# Substitutions in a minibinder against a DUF3795 domain-containing protein

The target is a DUF3795 domain-containing protein from Bacillota.

Target sequence: MSKMYASIGCCGIDCGLCPRYYTEGASRCPGCGGPDFERLHPPCAHKTCCSQKHGLEVCGQCEEFPCIKYDREKIERDSFVTHQRIFKNHELIGKIGLNAFLDQQKERISLLEKMLADYDSGRGKSFFCLAAALLSPEALREALIEADIPSDRKGRERALRAALTKNAELEGVVLKLTK

Starting binder sequence: QPDRFPSNEWAQDLIEEFERDVRDFLQAQRNGDPDEDDVEDFEFAIDDFDHMLLAYIEYLRRAAQ

Predicted starting complex, target first:
Amino acid sequence: MSKMYASIGCCGIDCGLCPRYYTEGASRCPGCGGPDFERLHPPCAHKTCCSQKHGLEVCGQCEEFPCIKYDREKIERDSFVTHQRIFKNHELIGKIGLNAFLDQQKERISLLEKMLADYDSGRGKSFFCLAAALLSPEALREALIEADIPSDRKGRERALRAALTKNAELEGVVLKLTK
Amino acid sequence: QPDRFPSNEWAQDLIEEFERDVRDFLQAQRNGDPDEDDVEDFEFAIDDFDHMLLAYIEYLRRAAQ
Repeated sequence: MSKMYASIGCCGIDCGLCPRYYTEGASRCPGCGGPDFERLHPPCAHKTCCSQKHGLEVCGQCEEFPCIKYDREKIERDSFVTHQRIFKNHELIGKIGLNAFLDQQKERISLLEKMLADYDSGRGKSFFCLAAALLSPEALREALIEADIPSDRKGRERALRAALTKNAELEGVVLKLTK
Repeated sequence: QPDRFPSNEWAQDLIEEFERDVRDFLQAQRNGDPDEDDVEDFEFAIDDFDHMLLAYIEYLRRAAQ
């Protein structure tokens, strides 16, 4: 059975908050639930097991979760996209259900898309994706309000980065990929 | 094999994106003043390229076996 939703990966990564989801062109990643995944992404063991073998949307729905694929020390190492939310996303999906989880993540995605459309001057995508994944929606909303004062895009981007960094410090969040 | 990963178009797009990132960073150095954001953004670009290049190499290795 195919996976239904592109914004959350079988593995628990927020694919809708991934820099490659927002890449124009052939090097983009549509998420493991998105169209053309097999053409655009190397084979993924989590998708093969979760979606193709078990017919599940996410690994957290599996009776065996967390299985041997979920060695915390390995799977929580960030790549170019943060893995820090993998267990928290599975936990939340288990508590409130998939549809309610996706509704909550729609706000993060909407805020990220606004940052990319109106504030990114060409090189901020990875930073904004990381911030959107790790900060509370309230911190994201407040940062956007603070950053809406400068009239030019580069000024707004600098203000947004500063506001996000300040709010991350207030939440005890480090806006860095941890390898 | 027009539908298999990785396509030539995929690889070209990845390389072109990283070339832009390198050029942008070198331009900031020529201006004599890369700030913390310039360095951090380039670090993100390196992480992205490294991951994607390693995935490409791993795929080619498996296809050769």

All structures and outcomes described here are computed, not measured.

Variant 1. E9Q and D47P are made in the starting binder, the first reference. Glu9, in helix 1, rests against target Ala26, and Asp47, in helix 2, forms a salt bridge with target Lys179. The variant ranks far lower and cannot be placed reliably on the target. Proline probably disrupts helix 2, although the two substitutions are not tested separately.

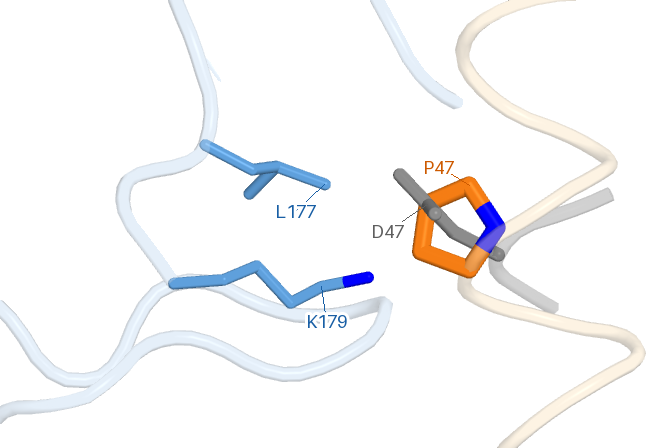
D47P laid onto the reference pose near target Leu177 and Lys179, with the old side chain gray, the new one orange and target residues blue. Dashes in these pictures mark polar contacts in a single prediction; a bond that most other predictions lack is treated as absent in the text.

Variant 2. D3E changes a loop residue that grazes target Arg39, while D41Y replaces a helix 2 aspartate that lies against target Arg123 and pairs with Arg161. This combination ranks much worse. Glu3 makes no lasting contact, Tyr41 keeps Arg123 but loses the salt bridge, and the binder shifts. A bulky, neutral ring may suit these arginines less well than a small acid.

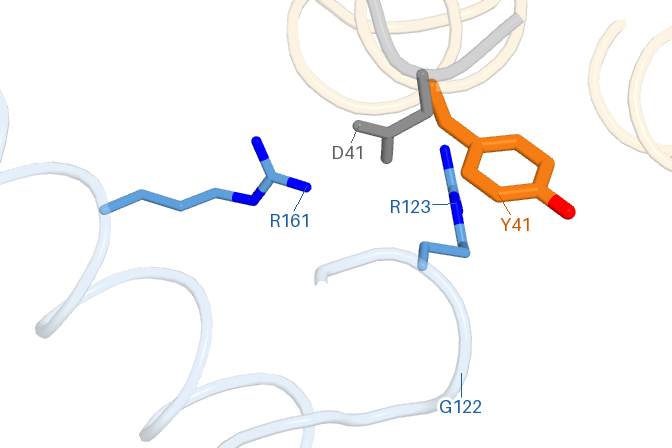
D41Y beside target Gly122, Arg123 and Arg161.

Variant 3. E40L replaces a helix 2 glutamate that leans on target Phe127. The design ranks higher and becomes the reference. Leu40 keeps that contact, and binder Met52 now reaches target Phe80. An aromatic ring is probably better partnered by a hydrocarbon side chain than by a carboxylate, which is costly to remove from water.

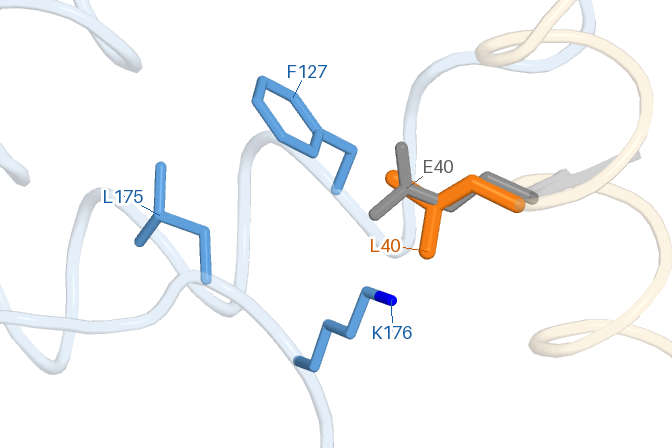
E40L with target Phe127, Leu175 and Lys176.

Variant 4. R4H alters a loop arginine that only brushes target Arg39. The result ranks far lower, and no dependable binding arrangement emerges. So faint an original contact does not explain the drop.

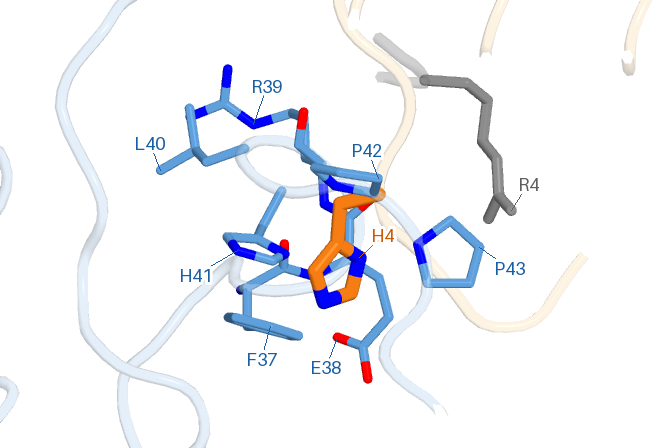
R4H laid onto the reference pose, alongside target residues Phe37 to Pro43.

Variant 5. D48E and A55M both fall in helix 2. Asp48 forms a salt bridge with target Arg20 and touches Phe80, whereas Ala55 has no stable partner. Together they rank better, and both are carried forward. Glu48 retains those contacts and also packs against Arg20, Met55 meets target His41 and Pro42, and binder Asp13 settles against target Gly25 and Ala26. The longer side chains seem to fill space at the interface, though either could account for the gain.

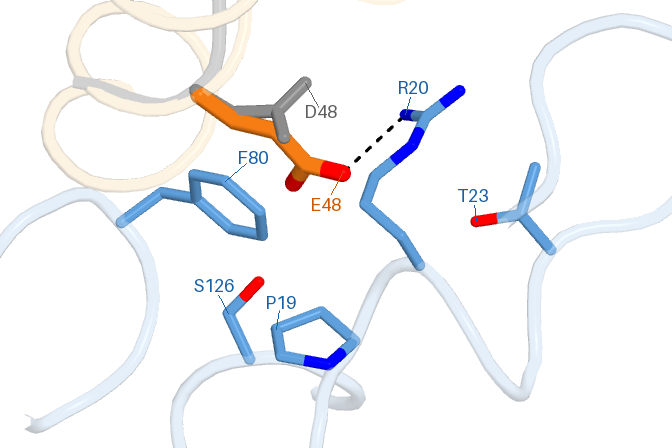
D48E among target Pro19, Arg20 and Phe80.

Variant 6. F5Y adds a hydroxyl to a loop phenylalanine lying along target Arg39, Leu40, His41 and Pro42. The ranking hardly moves, so the reference stays. Tyr5 covers the last three of these, and its backbone hydrogen-bonds to that of target Glu38, while binder Asp13 loses its packing on Ala26. The ring common to both residues probably does most of the work.

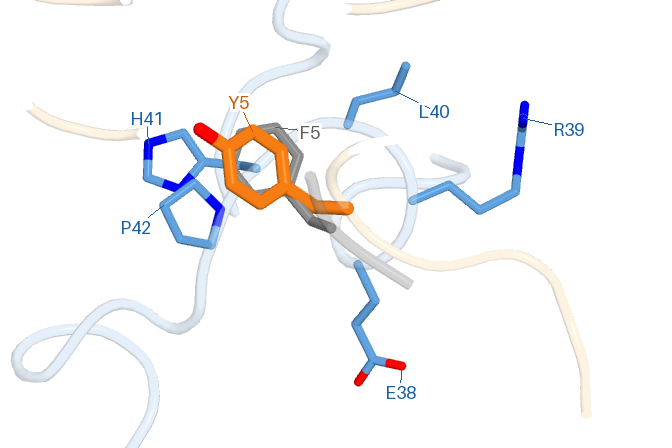
F5Y against target residues Glu38 to Pro42.

Variant 7. A11L enlarges a helix 1 residue with no regular target contact, and Y59A removes a helix 2 ring that rests on target Pro43. The pair ranks higher, giving a new reference. Neither new side chain engages the target consistently, but binder Trp10 gains contact with target Leu40. The benefit may be indirect, perhaps through altered packing between the binder's helices, and cannot be assigned to one substitution.

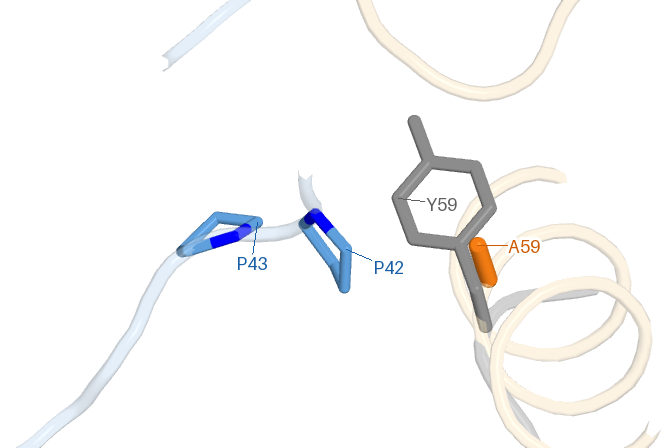
Y59A near target Pro42 and Pro43.

Variant 8. P2D replaces a loop proline that has no persistent target partner. It ranks level with the reference and is not kept. Asp2 finds no partner either, which likely explains the indifference.

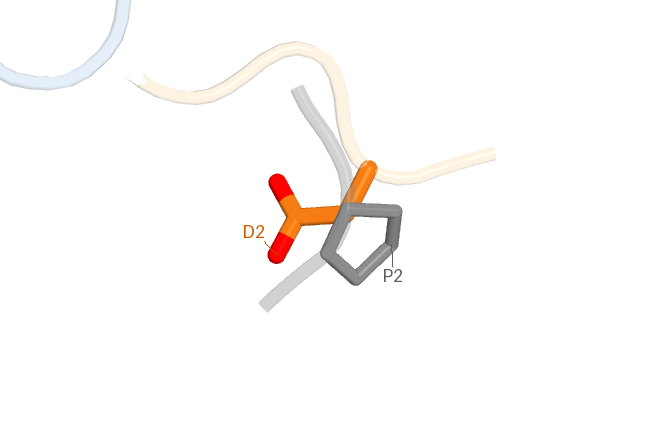
P2D, with no target residue near enough to draw.

Variant 9. P2D is now combined with H51D, at a helix 2 histidine that touches target Phe80. The rank is essentially unchanged, and the reference stands. Asp2 remains free, while Asp51 contacts target Ser79 and Phe80, hydrogen-bonds to the Phe80 backbone and pairs with Lys179. The cost of desolvating a charge may cancel these added interactions.

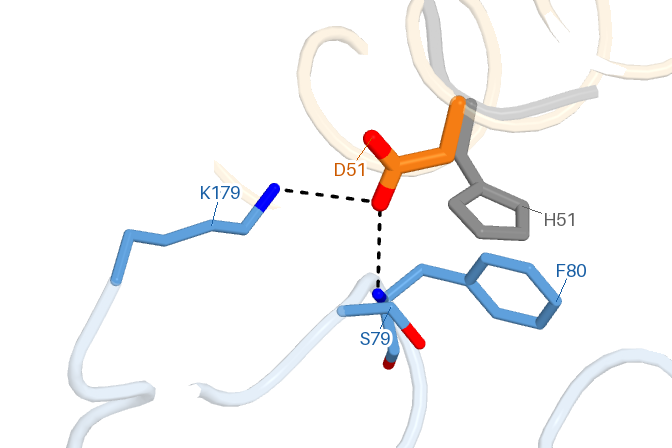
H51D with target Ser79, Phe80 and Lys179.

Variant 10. P2D accompanies E17Q, which neutralizes a helix 1 glutamate paired with target Arg20. This variant ranks about the same and is set aside. Asp2 again lacks a partner, and Gln17 hydrogen-bonds to target Arg20 and Ser27. A charge at binder position 17 appears dispensable.

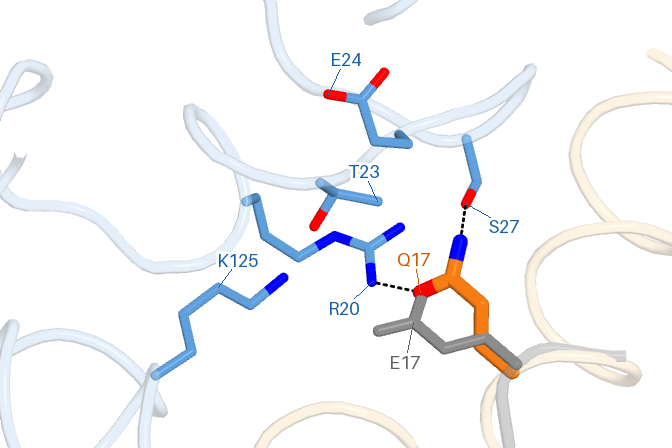
E17Q near target Arg20, Thr23 and Ser27.

Variant 11. L14H changes a helix 1 leucine in glancing contact with target Arg20 and Ser27. E48L replaces the glutamate that bridges to Arg20 and sits against it, Pro19 and Phe80. The design ranks far worse. The binder adopts a different pose, with Leu48 on target Ser126 and His14 just reaching it. Losing the salt bridge may release an anchor, or the polar histidine may disturb the binder's own packing.

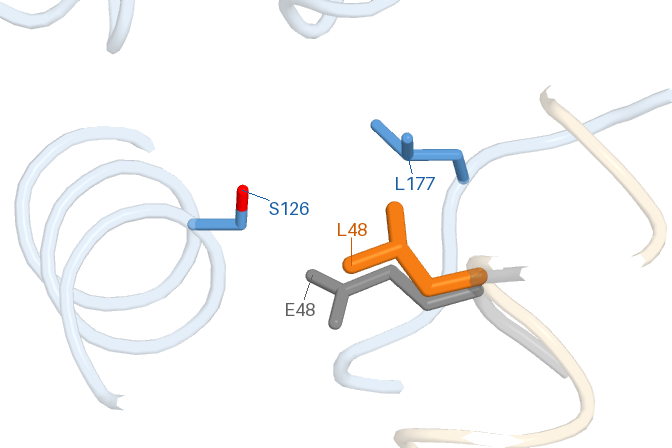
E48L near target Ser126 and Leu177, with the reference binder laid onto the new pose.

Variant 12. E17W and D38N replace acids that form salt bridges with target Arg20 and Arg123, respectively. No appreciable change in rank follows, and neither is retained. Trp17 only skims Arg20, Asn38 hydrogen-bonds to Arg123, and binder Asp21 picks up a salt bridge to Arg123. Other binder acids, including Glu48 at Arg20, may keep both arginines satisfied.

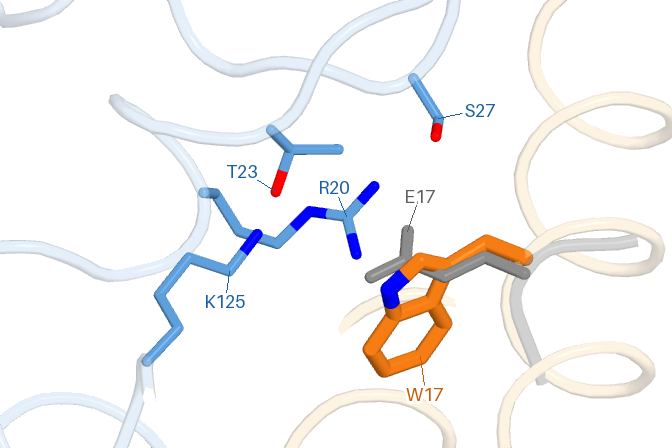
E17W beside target Arg20, Thr23, Ser27 and Lys125.

Variant 13. R4H is made in the current reference, where Arg4 lightly touches target Glu38 and Arg39. This time it ranks about equally, and the reference is kept. His4 has no sustained target contact. The contrast with variant 4 suggests that the substitutions adopted since then make the modelled complex more tolerant of changes in this loop.

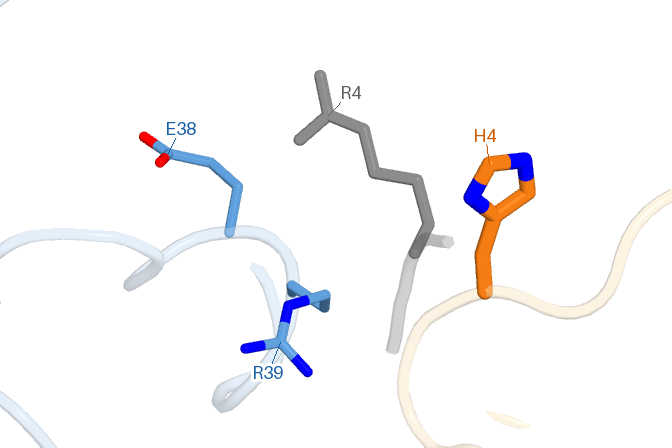
R4H near target Glu38 and Arg39.

Variant 14. L14E puts a charge where leucine grazes target Arg20 and Ser27, and M55F puts a ring where methionine lies on target His41 and Pro42. The pair ranks much lower. The binder docks differently, with Glu14 making no stable contact and Phe55 against target Arg20, Ser27 and Phe80. The rigid ring may fit the methionine's site poorly. However, variant 11 also makes position 14 polar and changes pose, so losing Leu14 is a plausible cause too.

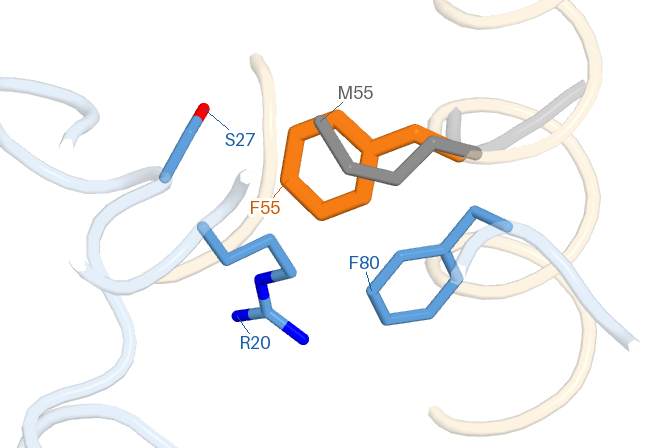
M55F with target Arg20, Ser27 and Phe80, the reference binder laid onto the new pose.

Variant 15. F5Y is paired with F44V. Phe5 lies on target Leu40, His41 and Pro42, while Phe44, in helix 2, nestles among target Ser126, Phe127, Leu130 and Leu177. The variant ranks lower. Tyr5 preserves its packing and adds a backbone hydrogen bond to target Arg39, but Val44 scarcely reaches Ser126, and binder Leu40 loses Phe127. Since F5Y alone is neutral in an earlier reference, the small valine is the likelier cause.

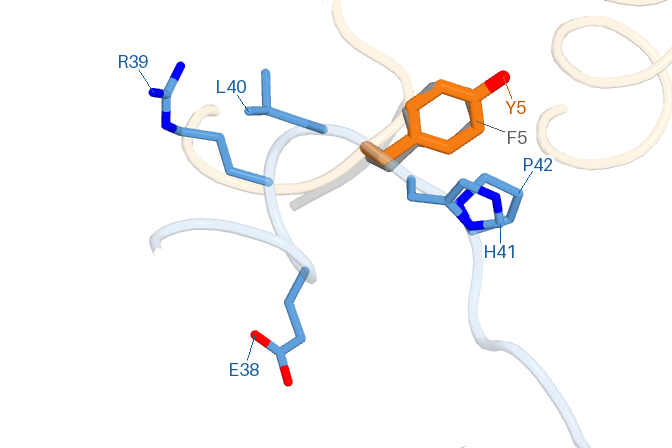
F5Y alongside target Glu38, Arg39, Leu40, His41 and Pro42.

The best design overall is variant 7, which carries A11L, E40L, D48E, A55M and Y59A. It ranks far higher than the starting binder, and its interface is predicted with confidence.

Final binder sequence: QPDRFPSNEWLQDLIEEFERDVRDFLQAQRNGDPDEDDVLDFEFAIDEFDHMLLMYIEALRRAAQ

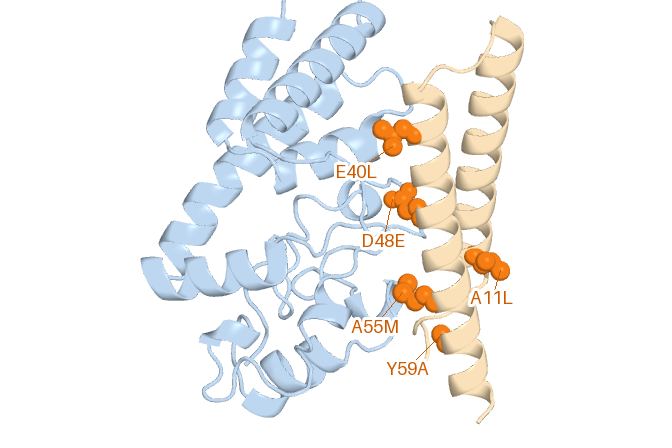
The final complex, with the target pale blue, the binder pale orange and side chains that differ from the start shown as orange spheres.

Against this target, the predictions favor hydrophobic contacts along helix 2, flanked by acids. These comprise a large ring at binder position 44 for the patch around target Phe127 and Leu130, leucine at 40 for Phe127, and methionine at 52 for Phe80. Glutamate at 48, facing target Arg20, and methionine at 55, facing His41 and Pro42, are favored as a pair, as are binder Leu11 and Ala59. Binder Asp37 and Asp41 meet target Arg161, and Asp47 meets Lys179. Elsewhere, phenylalanine or tyrosine at binder position 5 covers target Leu40 to Pro42, while binder Trp10 and Asp13 hold the target loop around Ser27.

Binder positions 2, 17, 38 and 51 tolerate the substitutions tried. The predictions argue against proline within helix 2, a small residue at 44, loss of the acids at 41 or 48, polar residues at 14 and phenylalanine at 55, though each of these cautions rests on a variant with two substitutions.